# Mutating a minibinder against a Helicobacter uracil-DNA glycosylase-like protein

The target was a uracil-DNA glycosylase-like domain-containing protein from Helicobacter.

Target sequence: MERLLGETYTNTNLDKPQNKPLNKQVYEGIENCNLCKRHQNSKPVIGLFNPTSKLTFITLTPMLDSQLNFLNNLKAAMLESIIQKVFNCPLKDCSILSLLKCDSNSLNLEEEINACLFHLTWQLDNSASKVIVVFGEILPKRLLNLSKEESFGRIVSLKTKHFLSTHALEDMLKNPTLKKEALAHFKIALQFLNQS

Starting binder: NPNIELKPGALLMTLRDGDITIRVYFERRRGRNFVRLVGSTPNLVMLKLGLAPESVRTEEELRRFAEEQAREHLEEFKEEAKKV

Backbone model:
């Protein structure tokens, strides 16, 4: 699958620097990726990629380490609890991915996202997931060219994928009102997932 | 494709049919003109991207192409809306 298929998910692909024609690009993996400065302080993490699963969770930064254990922080613990308690989903039955593959501090977030986004779009193009739960407003803007107002709490259909966007995990940790809103959003995604 | 003098993201047209609204925006990608369809209801957003033919050379022609694309995909959007 050429890199061109990943670009059908977002209008922002037009702003992405391209060194090769899109229809001739071959995805080379992330192991030795050095396209942005984040690799200098952390190796990239592909995440839990189960391409046959029906359900995917996407965060801005990694929630898992390279051995597929949840990171030891509050955001990762919250995500694990959501998957287990709200979606009642074993890890073998879902994917857990991030937009930025290296877990390091940002110096220039827009440039880092521009350089890294194609890893995620490749994974989505090669996944059978029906429902994709997305955390924070950056991801719907960059994947779908939709604002928070246009996307949060609604099913966004693109090809065979159905996105449900909600608040960032860090925002839910700080504000119980946002956590409550996100719970209602997860119920919408879960109900859609349980339909044929 | 010809360079049409419009800002990226410009709204070309809006089609309303019941509770479905389809907005069509101009996109230019790698020297080619596209229309981006955003169909919406209160509970659902549906996205499509359509390549404009090279015969589409003016803003007026692009707006006509946008309307054709919106009408062509309307039934598909209605079917998607039933799933939610």
């Amino acid at each position: 699958m050429e890199r061109l298929l990943g670009e059908t998910y977002t209008n922002t692909n037009l702003d992405k620097p391209q060194n090769k024609p899109l229809n001739k690009q071959v995805y080379e993996g992330i192991e030795n990726c050095n396209l942005c400065k984040r690799h200098q302080n952390s190796k990239p993490v592909i995440g839990l990629f189960n391409p046959t699963s029906k359900l995917t969770f996407i965060t801005l930064t990694p929630m898992l380490d390279s051995q597929l254990n949840f990171l030891n922080n509050l955001k990762a613990a919250m995500l694990e609890s959501i998957i287990q308690k709200v979606f009642n989903c074993p890890l073998k039955d879902c994917s857990i991915l991030s937009l930025l593959k290296c877990d390091s501090n940002s110096l220039n977030l827009e440039e880092e996202i521009n350089a890294c986004l194609f890893h995620l779009t490749w994974q989505l193009d090669n996944s059978a997931s029906k429902v994709i739960v997305v955390f924070g407003e950056i991801l719907p803007k960059r994947l779908l060219n939709l604002s928070k107002e246009e996307s949060f709490g609604r099913i966004v259909s693109l090809k065979t994928k159905h996105f449900l966007s909600t608040h960032a995990l860090e925002d839910m940790l700080k504000n119980p009102t946002l956590k409550k809103e996100a719970l209602a959003h997860f119920k919408i995604a879960l109900q859609f997932l349980n339909q044929s | 494709n010809p360079n049409i003098e419009l800002k990226p993201g410009a709204l070309l047209m809006t089609l309303r049919d019941g509770d479905i609204t389809i907005r069509v925006y101009f996109e230019r990608r790698r020297g080619r003109n596209f229309v981006r369809l955003v169909g919406s209801t209160p509970n659902l957003v549906m996205l499509k991207l359509g390549l404009a033919p090279e015969s589409v050379r003016t803003e007026e022609e692009l707006r006509r192409f946008a309307e054709e694309q919106a009408r062509e995909h309307l039934e598909e959007f209605k079917e998607e809306a039933k799933k939610v």

All structures and binding outcomes here are computational predictions, and none has been measured.

## R28H and V45K

Together, R28H and V45K made the modelled interaction much weaker than the starting design's. The binder's V45, on strand 4, had rested against target R154 and V156, with its backbone hydrogen-bonded to I155 and S157. Binder R28, on strand 2, had only grazed target L14. The variant could not be placed reliably. Lysine may suit valine's snug site poorly, especially beside an arginine, but neither mutation was tested alone.

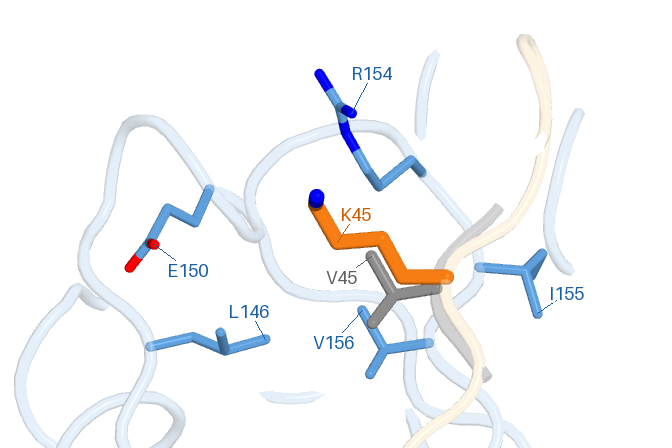
V45K near target L146, E150, R154, I155 and V156, with the old side chain gray, the new one orange and target residues blue. Only one of the repeated predictions is pictured each time, with dashes for its possible hydrogen bonds; only those that persist from model to model count as bonds in the text.

## R30S and R36K

The modelled interaction weakened sharply with R30S and R36K. Binder loop residue R30 had brushed target L22, whereas serine made no lasting contact. On strand 3, lysine lightly touched target L144 and N145 instead of arginine's N11 and N145. The binder also moved, but such faint contacts do not explain so large a loss.

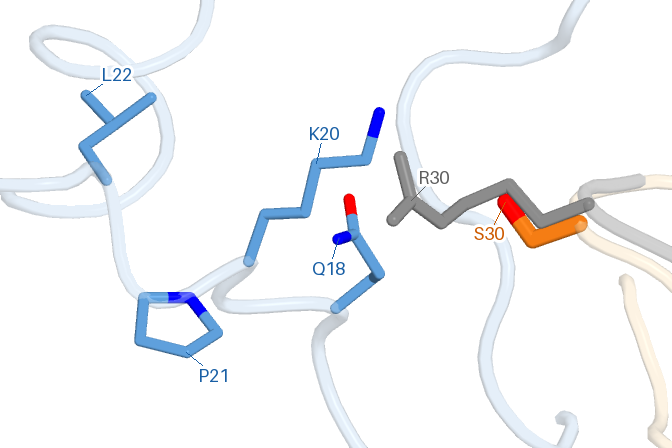
R30S with target Q18, K20, P21 and L22.

## E27S

E27S left the modelled interaction about the same. On strand 2, glutamate had lain against target N11 and hydrogen-bonded to it, and the shorter serine lost both contacts. Meanwhile, binder R29 met target E7, and binder R36 hydrogen-bonded to the backbone of target L144 and N145, perhaps compensating. The starting design was retained.

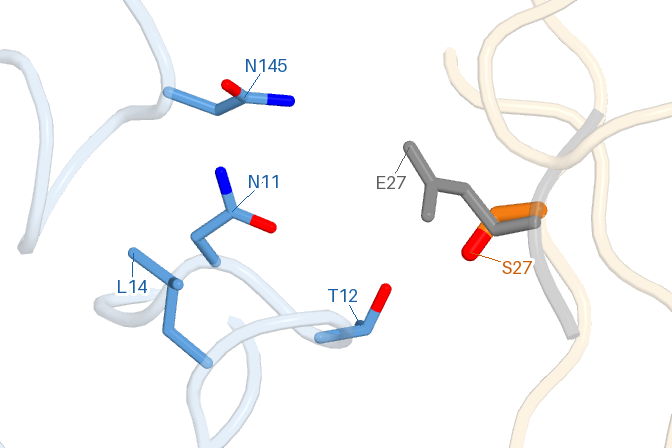
E27S with target N11, T12, L14 and N145.

## R29Q

With R29Q, the modelled interaction hardly changed. This strand 2 residue traded contact with target L14 for N11. Binder L49 took up contact with L14, and binder E27 gained a hydrogen bond to target N145. These peripheral contacts seemed interchangeable, and the mutation was not kept.

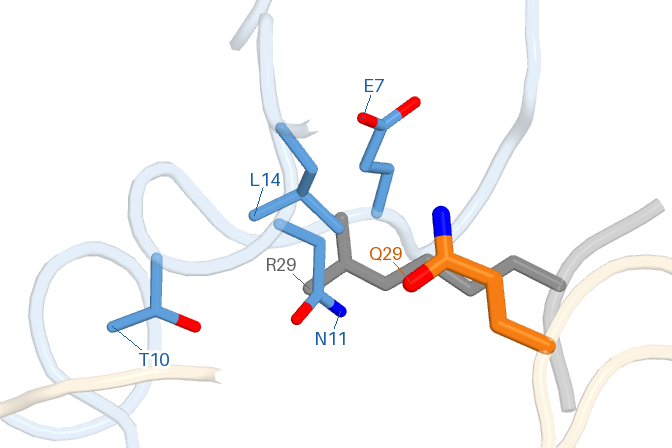
R29Q with target E7, T10, N11 and L14.

## T41Q and L44D

Combining T41Q with L44D greatly weakened the modelled interaction. The backbone of binder T41, on strand 3, had hydrogen-bonded to target R154, while binder L44, on strand 4, had leaned on target I155. No dependable binding position emerged. Aspartate puts a charge against hydrophobic isoleucine and favors strands poorly, which is a plausible cause, though T41Q may have contributed.

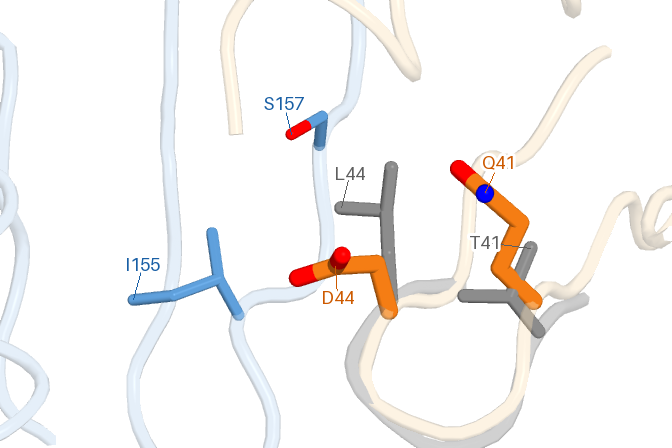
L44D and T41Q with target I155 and S157.

## V45H

V45H alone made the modelled interaction far weaker. Valine had fitted against target R154 and V156 amid the backbone pairing with I155 and S157, but the histidine variant had no convincing placement. A compact, beta-branched side chain probably suits this spot better than a larger, polar one, which would also fit the earlier result with lysine.

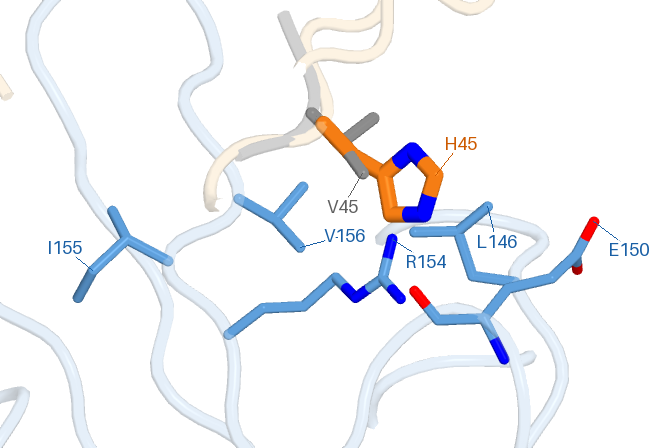
V45H with target L146, E150, R154, I155 and V156.

## R36N and L47E

A large drop in the modelled interaction followed R36N and L47E. Binder L47, on strand 4, had nestled among target L144, L146 and V156 and shared backbone hydrogen bonding with S157. Binder R36 had only skimmed target N11 and N145. The variant's position was uncertain. Burying glutamate in a hydrophobic patch is probably costly, although the paired mutations prevent assigning blame.

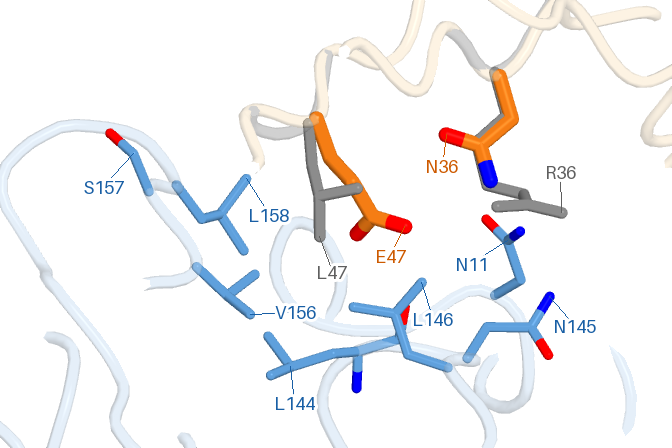
L47E and R36N, laid onto the earlier design's pose, with target N11, L144, N145, L146, V156, S157 and L158.

## P42D

P42D made no appreciable difference to the modelled interaction. This binder loop residue kept its backbone hydrogen bond to target R154, and binder L47 added contact with target L158. Aspartate formed no salt bridge with the nearby arginine. The starting design remained the best design so far.

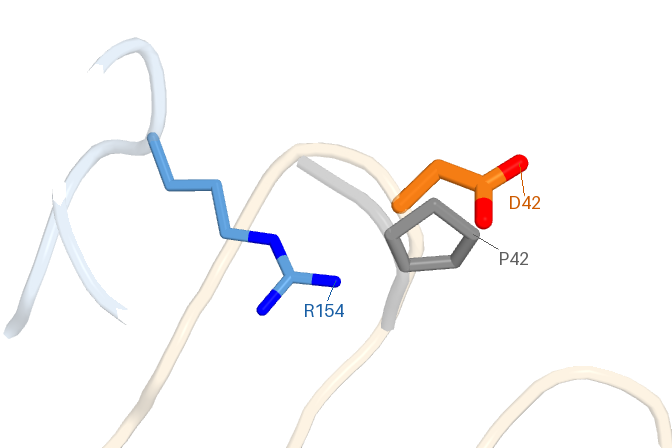
P42D with target R154.

## P42A and N43R

With P42A and N43R, the modelled interaction grew stronger. Both binder loop positions kept their backbone hydrogen bonds, 42 to target R154 and 43 to target I155, while the binder settled differently. Replacing rigid proline might have let the loop adjust, but P42D brought no such gain, and the contacts single out neither mutation. This variant became the best design so far.

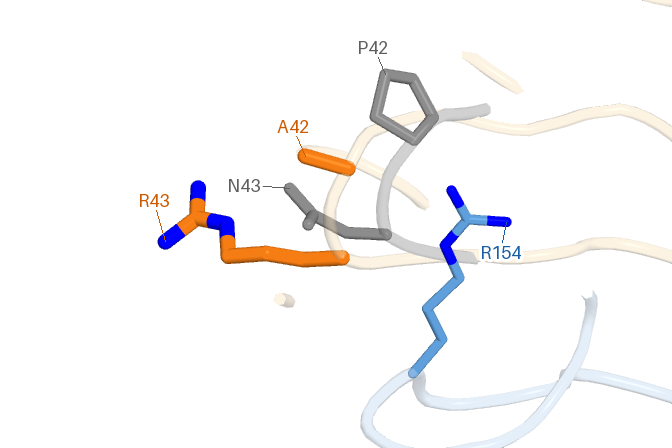
N43R and P42A with target R154.

## L44F

Adding L44F strengthened the modelled interaction. Where leucine had touched target I155, phenylalanine reached both I155 and S157, and the backbone hydrogen bond from binder T41 to target R154 reappeared. The broad ring probably covered more of the target strand while keeping the hydrophobic character that aspartate lacked. L44F was carried forward.

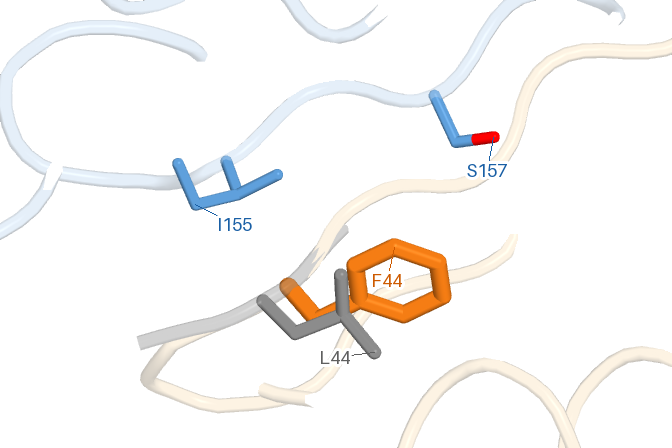
L44F with target I155 and S157.

## L47R and L49R

L47R and L49R left the modelled interaction much weaker than in the best design so far. Both lie on binder strand 4, where L47 had occupied the target's L144, L146 and V156 patch and L49 had no persistent contact. The variant could not be positioned with confidence. As with glutamate, a charge at 47 was the likelier cause, though it was not isolated.

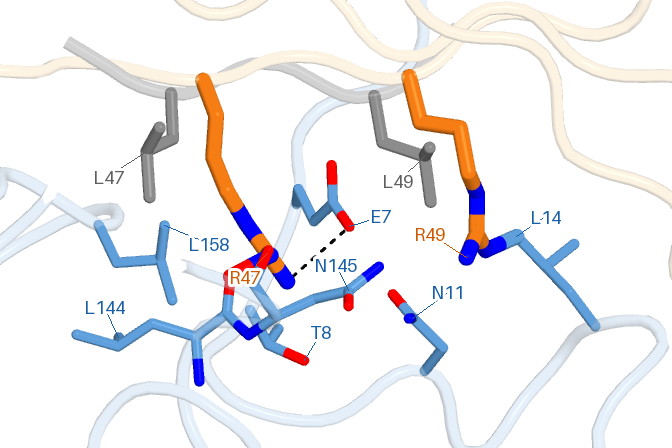
L47R and L49R with target E7, T8, N11, L14, L144, N145 and L158.

## T41N

The modelled interaction became stronger with T41N. Asparagine kept the binder's backbone hydrogen bond to target R154, and the binder's placement changed. No new side-chain contact explained the gain, although asparagine often suits the backbone shapes found beside turns. T41N joined P42A, N43R and L44F in the best design so far.

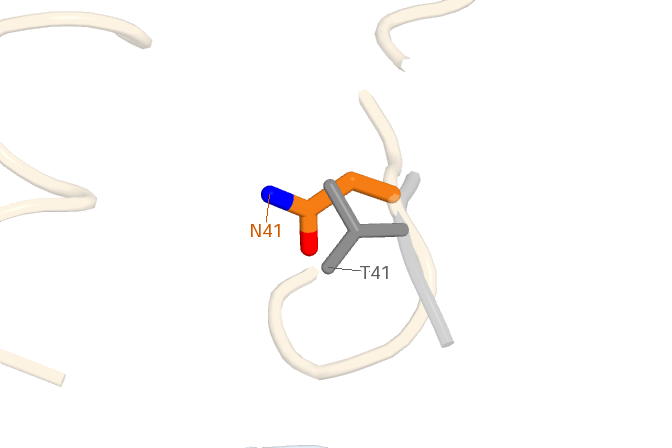
T41N, with no target residue close enough to be drawn.

## L49F

After L49F, the modelled interaction was essentially unchanged. Leucine had lacked a regular partner, and phenylalanine reached target T10. That small, polar loop residue perhaps offered the ring little hydrophobic surface. The mutation was not adopted.

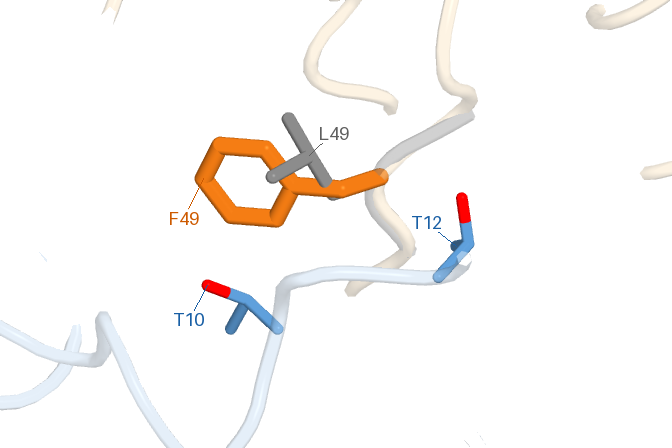
L49F with target T10 and T12.

## L47M

L47M weakened the modelled interaction. Methionine kept leucine's contacts with target L144, L146 and V156 and the backbone bonding to S157, so no lost partner explained the decline. Its flexible, unbranched chain may fill the patch less well, suggesting that shape mattered as well as hydrophobicity. Leucine stayed.

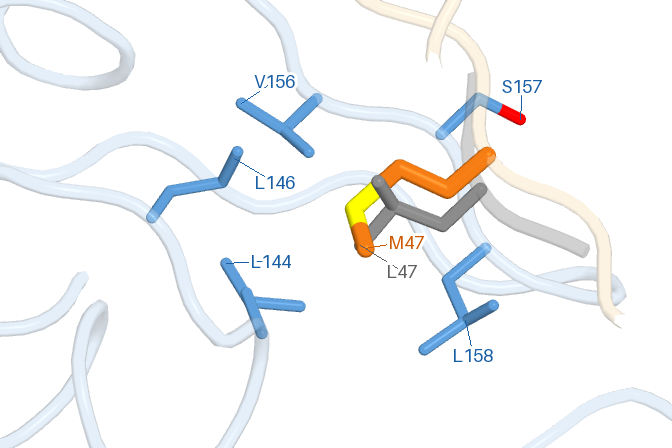
L47M with target L144, L146, V156, S157 and L158.

## S40D

The modelled interaction was weaker with S40D. On strand 3, serine had made only glancing contact with target R154, and aspartate formed a salt bridge with it. However, the binder moved and its N41 lost the backbone hydrogen bond to that same arginine. The new charge pair apparently did not repay the disruption, so serine was retained.

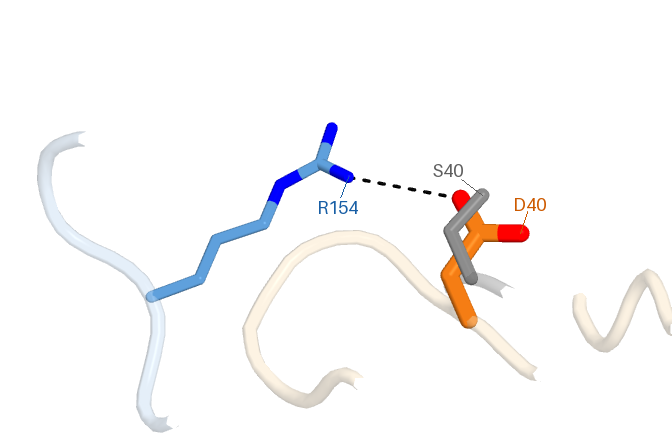
S40D with target R154.

## L49Q

L49Q produced a modelled interaction about equal to that of the best design so far. Unlike leucine, Q49 made a backbone-to-backbone hydrogen bond with target L14. The binder repositioned, and its R36 hydrogen-bonded to the backbone of target L144 and N145. These additions brought no net gain, and L49Q was set aside.

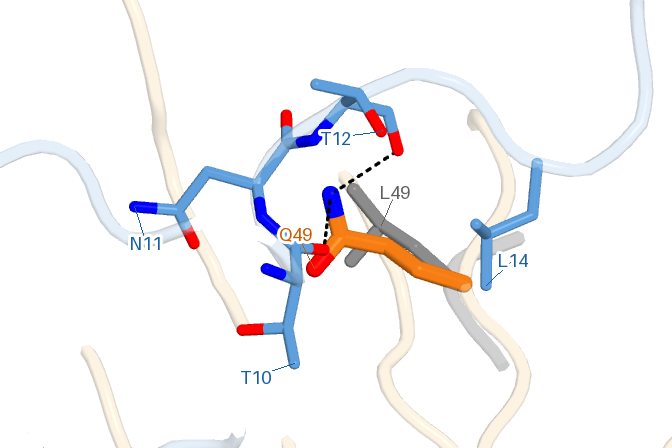
L49Q with target T10, N11, T12 and L14.

## The final design

The best design overall carried T41N, P42A, N43R and L44F. Its modelled interaction was much stronger than the starting design's, and its interface was predicted with confidence.

Final binder: NPNIELKPGALLMTLRDGDITIRVYFERRRGRNFVRLVGSNARFVMLKLGLAPESVRTEEELRRFAEEQAREHLEEFKEEAKKV

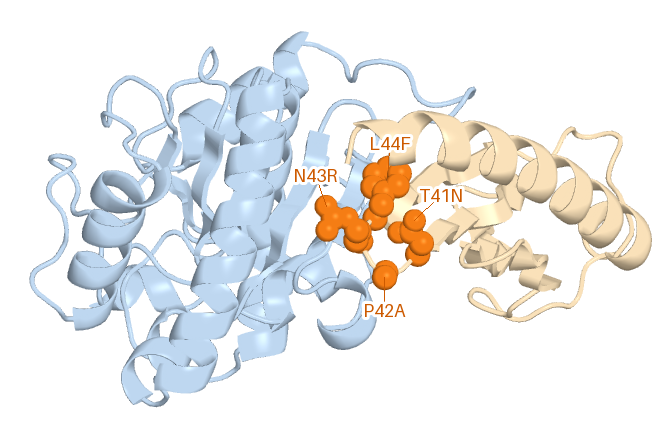
The final complex, with the target pale blue, the binder pale orange and side chains that differ from the start as orange spheres.

## What this target wants from a binder

The predictions favored a binder that pairs its backbone with the target's I155 to S157 strand, through positions 43, 45 and 47, while the backbone at 41 and 42 holds target R154. Asparagine at 41 and the combination of alanine and arginine at 42 and 43 were preferred, for reasons the contacts left unclear.

Along binder strand 4, the predictions favored hydrophobic side chains of particular shapes: aromatic F44 over target I155 and S157, compact V45 against R154 and V156, and branched L47 among L144, L146 and V156. In the final model, binder V84 also lay against target I155 and F192, binder R30 formed a salt bridge with target E7, and binder R36 touched target N145. The last two positions are best left as arginines, since changing them together was costly. Binder positions 27, 29 and 49 tolerated the single mutations tried.

The predictions argued against histidine at 45, methionine at 47 and a salt bridge from 40 that displaces backbone bonding. They also suggested avoiding charges at 44, 45 and 47, although each was tested only alongside another mutation.